Editing an antibody Fv against a bacterial Ig-like domain-containing protein

The starting design is an antibody Fv, with a heavy chain (HC) and a light chain (LC), that sits across an acidic, loop-rich face of a bacterial Ig-like domain-containing protein. Nothing here comes from a lab measurement: both structures and outcomes are computed.

Target: KVTAKETDPSGNESSSGTGNVIDTTAPDAPKVKDTESGSKKITGEGSEPGNDITVTFPSGKTSQGKVGQDGQWEVDVPAGEELKPGDKVTAKETDPSGNESSSGTGNVIDTTAPDAPKVKDT

Starting design: VH: QVQLVESGAEVKKPGSSVKVSCKASGGSLNDRTLSWVRQAPGQGPEWMGGIYPRYGITKYAPKFQGRVTITADDFAGTVYMELSSLRSEDTAMYYCAKKQRGHGYRALDVWGKGTTVTVSS VL: QSVLTQPPSVSAAPGQKVTISCSGSSSITADDDFSWYQQLPGTAPKLLIYDNNKRPSGIPDRFSGSKSGTSATLGITGLQTGDEADYYCGTKEEGLFLGVVFGGGTKLTVL

Here is the predicted structure of the unmutated complex.
């Protein structure tokens, strides 16, 4: 059984519960703040300071960043990339050992629309 | 497999300091965050501060800023919390707790059993 | 500072369902993820729910969580006398890396 090596100290399958099985070998997925259309930066929160952040844009281009000591990261939108409302950007977090998280997703929004959901700056 | 064990219970006089240790077994604390949480009798838990030993990052709740110091000894696998200028209100159970990867950002999923600090004259 | 408000107590008979609410103050945002903890008498808190609605391995599916805006709800079905405990919600403290805020707690009595 390939998942039998869950040595997670918080909870394991030996308890016979039906809880979620988690992969503890990779960081948690980064959070990507929703971004205004036309923005030149993508920002978000990472799970572990010092990890690498790779953001993938709708064109397939990528930008690289790092999780800062305050848990925040920021990358530039690549030249020629034009973010439109409804677009999505994704990010992955990779630790120094090369373990890569699942994707976090952020939406491109139009802040001139009333009552649009917003991600607070931190 | 990581288990957290706090140092033994302490009785302290008002105005003094206490230093509690938290030792990890079955794993390292170096590349993980660890928090100190206290719980006064009859009350809910209260986050005091946390440390990320690999990067030397330490953060404190504003209520404790200036009275609490959290440090780590990565070689010994031990984190310390020192609380100064003790008052009777500091009488509480003190826990160390940490996040596990895969449980999001601030869900504390591994807890020590706690240690009592009693402040009395 | 962020505040999470819970009812001080709830009760229900064995086999029944109960819900426990957790209401966030204005500093809690809709993007914040909630966790829930069970504290049996004389023990440390134990994580029941993370990321609003996920259970760690070993937690039975009769414990469930949900989120609506800045509020969270813990549901417990098939109540057992062993579920008598204090229950706390938790979330990140906005603007404070590593920071956690907990609710004041709800005592569940199984009658």

Numbering is sequential along each chain. Binder residues are marked HC or LC, and unmarked residues belong to the target.

From CDR-H3, HC Arg101 forms salt bridges with Glu48 and Asp95, HC Lys99 pairs with Asp28, and HC Tyr105 lies against Asp28, Lys31 and Glu45 through Ser47. CDR-H2 and LC Phe97 gather around Pro49, while LC Asp33 pairs with Lys31 and LC Lys92 with Glu45. Each variant is compared with its parent, the best design up to that point.

Variant 1 makes the edit LC Asp31→Ser, at a CDR-L1 position with no lasting target contact. Predicted binding is about the same, and the parent is kept. The serine only grazes Lys31, so this position probably contributes little with either side chain.

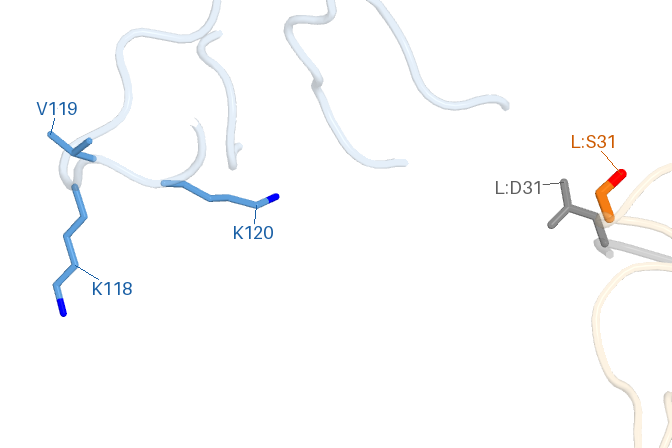
LC Asp31→Ser, with the old side chain gray, the new one orange, and target Lys118, Val119 and Lys120 blue. Only one of the repeated predictions is pictured each time, with dashes for its possible hydrogen bonds; the description keeps to bonds found in a majority of the models.

Variant 2 combines HC Gly102→Thr and HC Arg106→Ser. The glycine's backbone hydrogen-bonds to Asp28, and the arginine forms a salt bridge with Glu45. This is expected to be a much weaker binder. It cannot be placed reliably on the target, so its contacts are unknown. A branched threonine may distort the loop, or serine may be too short to reach Glu45.

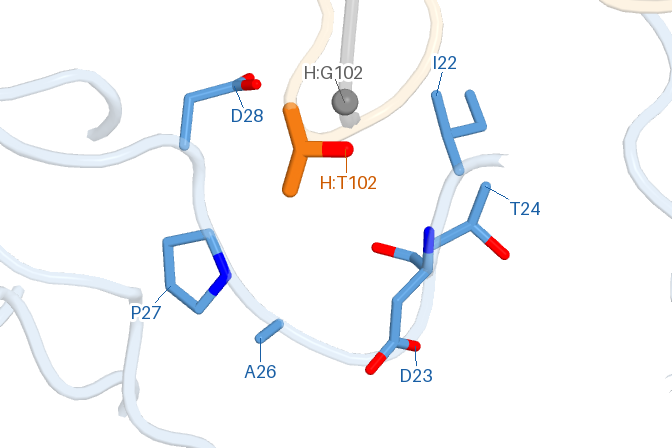
HC Gly102→Thr, overlaid on the parent's pose, with target Ala26, Pro27 and Asp28.

Variant 3 pairs HC Tyr52→Phe with HC Arg106→Tyr, replacing a ring that rests on Glu48 and Pro49 and the arginine that pairs with Glu45. A stronger binder is expected, and it becomes the parent. In a shifted pose, phenylalanine keeps the same packing and the new tyrosine hydrogen-bonds to Glu45. Neither the old hydroxyl nor the old salt bridge seems essential, though either edit could account for the gain.

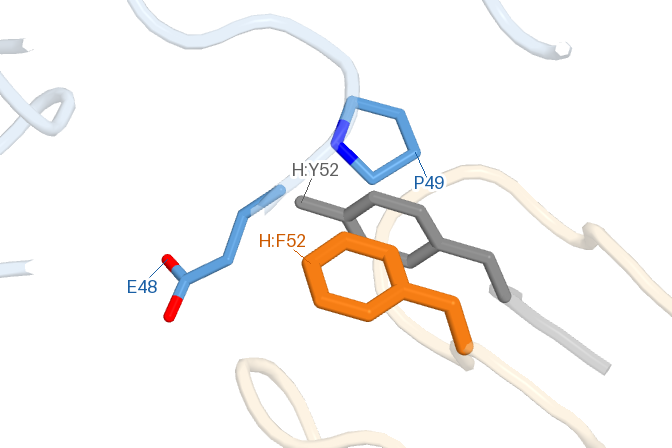
HC Tyr52→Phe with target Glu48 and Pro49.

Variant 4 carries HC Phe52→Trp and HC Gln100→Thr. The phenylalanine lies on Glu48 and Pro49, while the glutamine just brushes Asp28. The result is expected to be a far weaker binder. Tryptophan adds contact with Ser47, threonine leaves the target, and HC Tyr55 trades packing on Gly50 for a hydrogen bond to the Pro49 backbone. The larger ring may push its neighbours out of place.

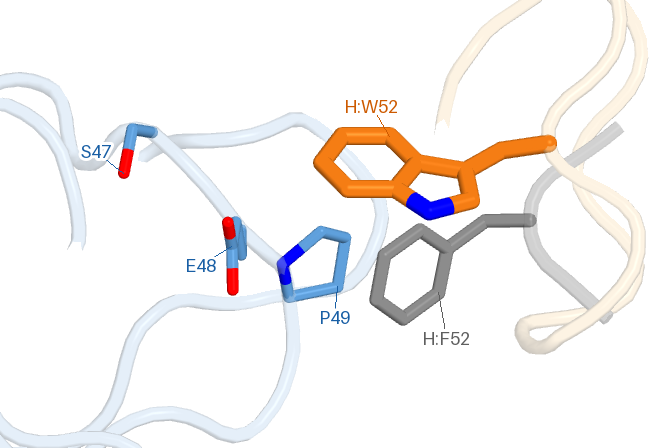
HC Phe52→Trp with target Ser47, Glu48 and Pro49.

Variant 5 repeats HC Phe52→Trp and HC Gln100→Thr, adding HC Thr58→Ile, which is off the interface, and HC Tyr106→Arg, which replaces a hydrogen-bond partner of Glu45. It is expected to be a weaker binder than the parent. Tryptophan again reaches Ser47, isoleucine stays clear of the target, and arginine restores the Glu45 salt bridge. The loss is smaller than in variant 4, so one or both added edits seem to compensate in part.

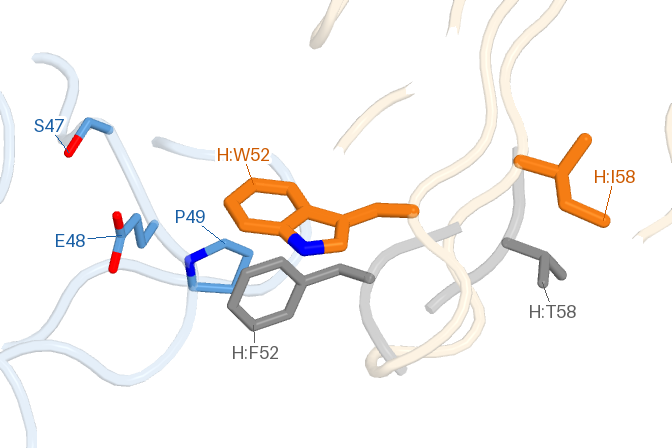
HC Phe52→Trp and HC Thr58→Ile with target Ser47, Glu48 and Pro49.

Variant 6 has the single edit HC Tyr55→Arg, where the tyrosine covers Pro49 and Gly50. The prediction is a much weaker binder. Arginine turns to pair with Glu48 and lean on Pro96, and in the altered pose HC Phe52 loses Pro49, HC Ile57 loses Gln69 and HC Tyr105 loses its packing on Lys31. Positive charge looks attractive on an acidic target, but here it apparently draws the binder away from a better fit.

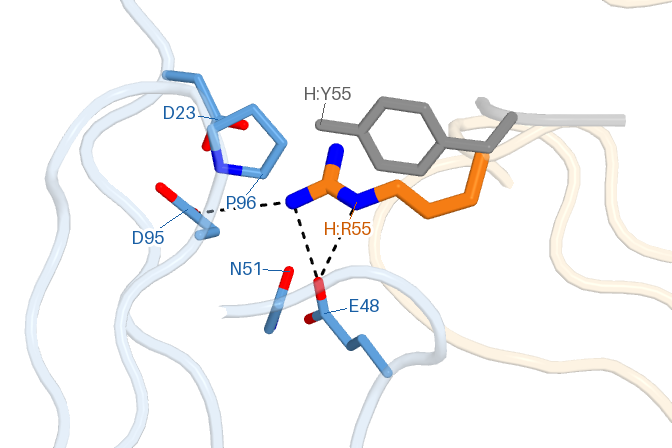
HC Tyr55→Arg, with the parent overlaid on the new pose, beside target Glu48, Asp95 and Pro96.

Variant 7 brings together HC Tyr55→Val, HC Ile57→Val, HC His103→Val and HC Tyr105→Phe. In the parent, HC Tyr55 touches Pro49 and Gly50, HC Ile57 touches Pro49 and Gln69, and HC His103 skims Asp28. HC Tyr105 supplements its packing with hydrogen bonds to the target backbone. This variant is expected to be a stronger binder, and all its edits carry forward.

Both CDR-H2 valines stay on Pro49, and HC Val103 meets Ile22 while its backbone bonds to Asp28. HC Phe105 gives up the hydrogen bonds but adds Pro30 to its packing, and the shifted pose lets HC Arg54 pair with Glu48. Nonpolar fit may matter more here than the lost bonds, although no edit is isolated.

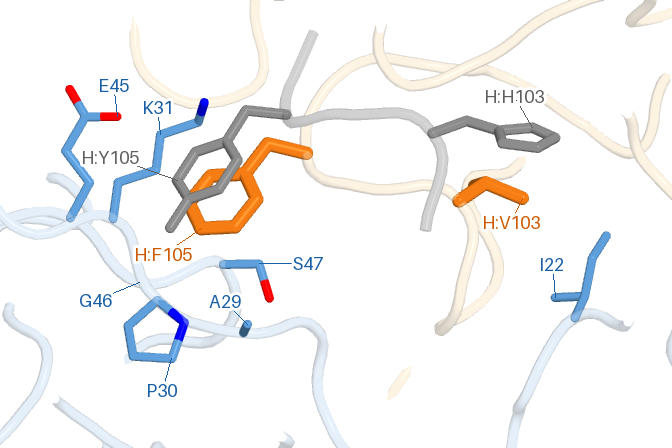
HC Tyr105→Phe and HC His103→Val with target Ile22, Pro30, Lys31 and Glu45.

Variant 8 makes HC Asp31→Lys and LC Phe97→Leu. The aspartate sits near the like charges of Glu48 and Asp95, and the phenylalanine lies against Ser47, Pro49, Asp70 and Gly71. A far weaker binder is expected. Lysine gains a salt bridge with Asp23 and a hydrogen bond to Thr25, but leucine misses Ser47, HC Val55 leaves Pro49 and HC Val57 leaves Gln69. As in variant 6, a new charge pair seems not to repay lost packing.

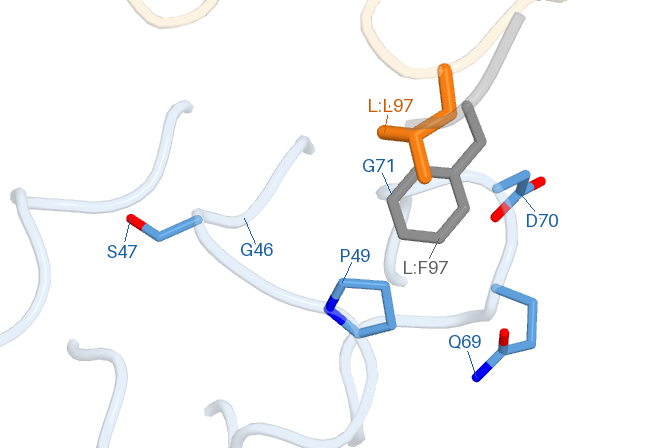
LC Phe97→Leu with target Ser47, Pro49, Asp70 and Gly71.

Variant 9 combines HC Phe52→Arg, HC Arg101→Ser, HC Tyr106→Gln and LC Phe97→Lys. Both phenylalanines contact Pro49, the arginine bridges Glu48 and Asp95, and the tyrosine now only grazes Glu45. It is expected to be a much weaker binder, and no dependable pose emerges. Placing charges around Pro49 while removing central salt bridges plausibly undermines both parts of the site.

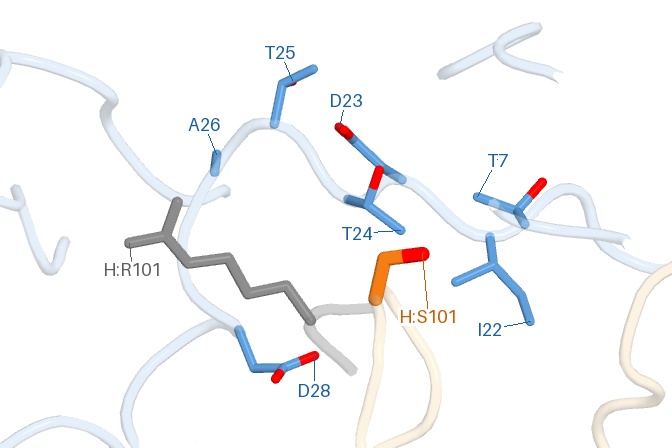
HC Arg101→Ser, overlaid on the parent's pose, with target Thr24, Thr25 and Ala26.

Variant 10 has the single edit HC Leu29→Phe, at a CDR-H1 position that makes no regular contact with the target. It is expected to be a stronger binder and becomes the parent. The phenylalanine stays off the target too, and as the pose moves, HC Arg54 loses Glu48, HC Arg101 loses Thr24 and HC Val103 loses Ile22. The contacts do not explain the gain, though the ring might support the loop from within.

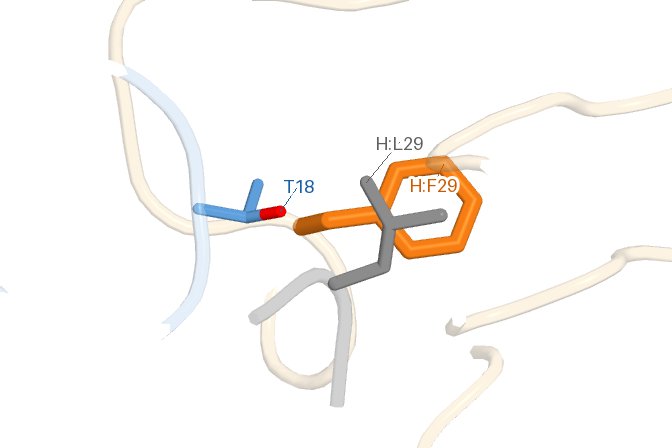
HC Leu29→Phe with target Thr18.

Variant 11 makes HC Phe52→Leu and HC Val57→Ile. Both old residues touch Pro49, with the ring also on Glu48 and the valine on Gln69. The pair is expected to give a far weaker binder. Leucine loses Pro49 and isoleucine loses Gln69, despite new salt bridges elsewhere. Since earlier parents accommodate this isoleucine, loss of the flat ring is the likelier cause.

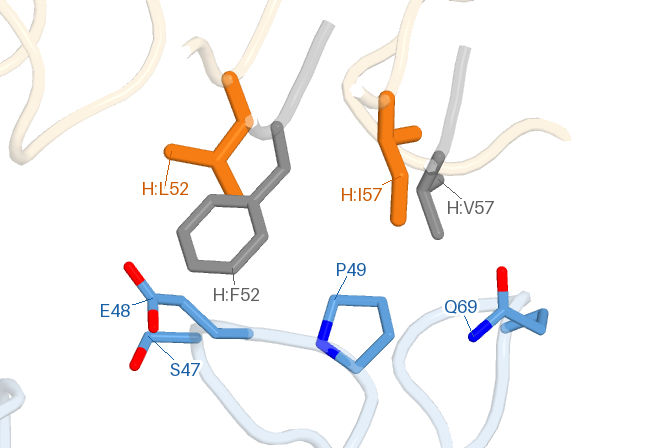
HC Phe52→Leu and HC Val57→Ile with target Glu48, Pro49 and Gln69.

Variant 12 carries HC Phe29→Trp, HC Phe52→Tyr, HC Val57→Trp and HC Arg101→Ala. The first position is off the interface, the next two flank Pro49, and the arginine runs along Thr25 to Pro27 while pairing with Glu48 and Asp95. A much weaker binder is predicted, with no trustworthy placement. Variant 9 also lacks this arginine, which makes it a suspect, but the bulky additions could contribute.

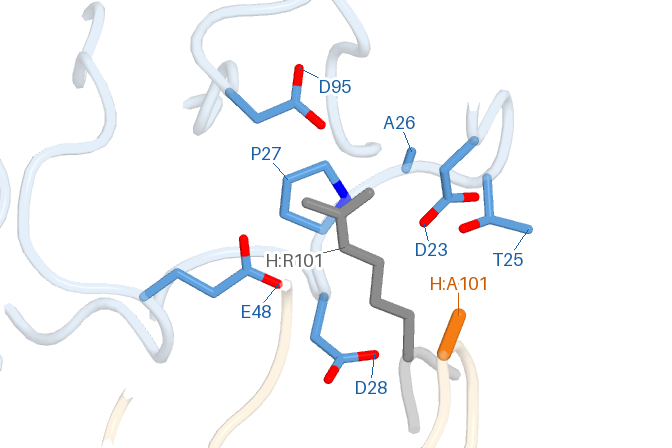
HC Arg101→Ala, overlaid on the parent's pose, with target Thr25, Glu48 and Asp95.

Variant 13 combines HC Ser28→Asp, HC Asp31→Ser, HC Arg54→Lys and LC Asp33→Glu. Beforehand, HC Ser28 brushes Asp23, HC Asp31 lies near Glu48 and Asp95, HC Arg54 bonds to Asn51 and rests on Pro96, and LC Asp33 pairs with Lys31. This is expected to be a weaker binder. The like-charge encounter disappears, but so do the Asn51 hydrogen bond and the Lys31 salt bridge. Preserving charge is apparently not enough when reach and shape change.

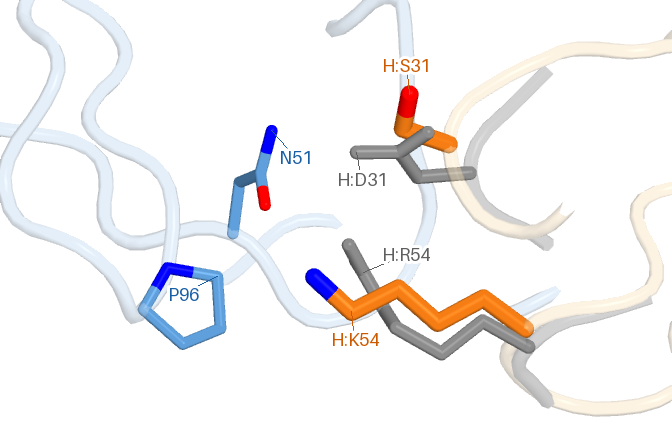
HC Arg54→Lys and HC Asp31→Ser, with the parent overlaid on the new pose, beside target Asn51 and Pro96.

Variant 14 makes HC Phe52→Leu, HC Val55→Tyr, HC Val103→Gly and HC Phe105→Tyr. The first two old residues touch Pro49, the third skims Asp28, and the fourth lies against Asp28 through Lys31 and Glu45 through Ser47. The expected result is a far weaker binder. The tyrosines retain most of the packing and glycine still skims Asp28, but leucine loses Glu48. This echoes variant 11, although glycine may also loosen CDR-H3.

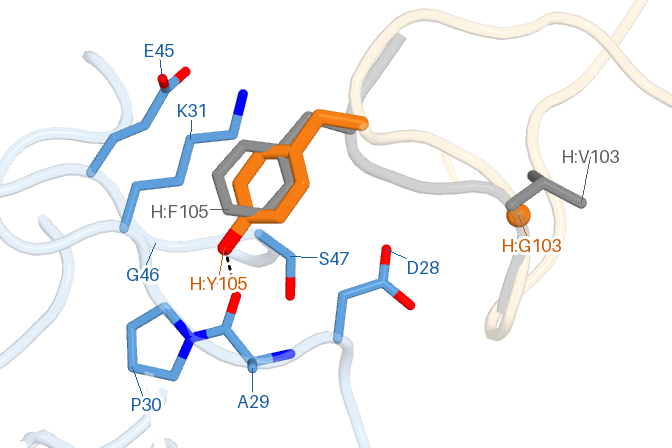
HC Phe105→Tyr and HC Val103→Gly with target Asp28, Ala29, Lys31 and Glu45.

Variant 15 pairs HC Arg54→Ile with HC Gly102→Tyr. The arginine engages Asn51 and Pro96, and the glycine's backbone bonds to Asp28. It is expected to be a much weaker binder. Isoleucine finds no stable contact, while tyrosine loses the backbone bond and only brushes Asp8, Pro9 and Asp28. Together with variant 2, this suggests the loop needs glycine's flexibility, though both cases include another edit.

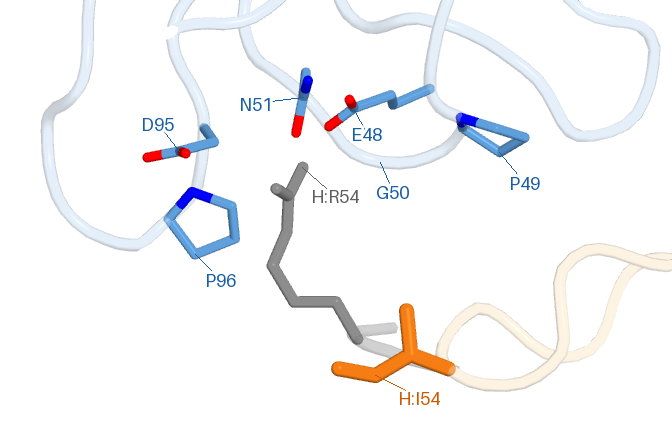
HC Arg54→Ile with target Glu48, Asn51 and Pro96.

The best design is variant 10, expected to be a far stronger binder than the start. It carries HC Leu29→Phe, HC Tyr52→Phe, HC Tyr55→Val, HC Ile57→Val, HC His103→Val, HC Tyr105→Phe and HC Arg106→Tyr, with the light chain unchanged.

Final design: VH: QVQLVESGAEVKKPGSSVKVSCKASGGSFNDRTLSWVRQAPGQGPEWMGGIFPRVGVTKYAPKFQGRVTITADDFAGTVYMELSSLRSEDTAMYYCAKKQRGVGFYALDVWGKGTTVTVSS VL: QSVLTQPPSVSAAPGQKVTISCSGSSSITADDDFSWYQQLPGTAPKLLIYDNNKRPSGIPDRFSGSKSGTSATLGITGLQTGDEADYYCGTKEEGLFLGVVFGGGTKLTVL

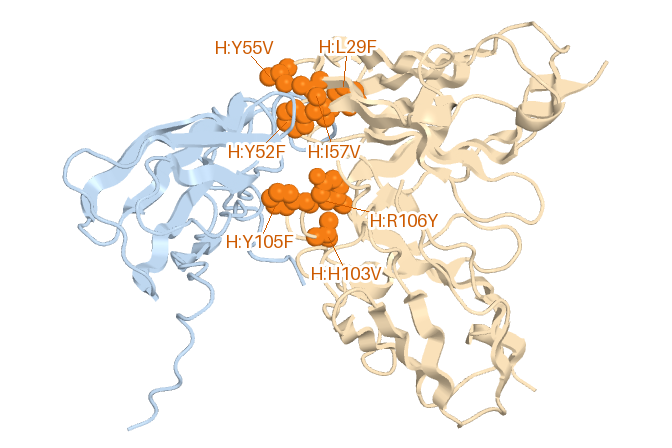
The whole final complex, with the target pale blue, the binder pale orange and side chains that differ from the start as orange spheres.

The predictions favor a nonpolar rim around Pro49, made of rings at HC Phe52 and LC Phe97 and compact side chains at HC Val55 and HC Val57. They also favor an aromatic ring, as in HC Phe105, between the Asp28 and Glu45 segments, and HC Phe29 outside the interface. The polar contacts to preserve are HC Arg101 with Glu48 and Asp95, HC Lys99 and the HC Gly102 backbone with Asp28, HC Arg54 with Asn51, LC Asp33 with Lys31, and LC Lys92 with Glu45.

The predictions disfavor arginine at HC position 55. Less certainly, because these edits come in groups, they disfavor leucine or tryptophan in place of HC Phe52 and the replacement of HC Arg101 or HC Gly102. Acidic as this target is, an extra salt bridge is not expected to help if it costs the packing around Pro49.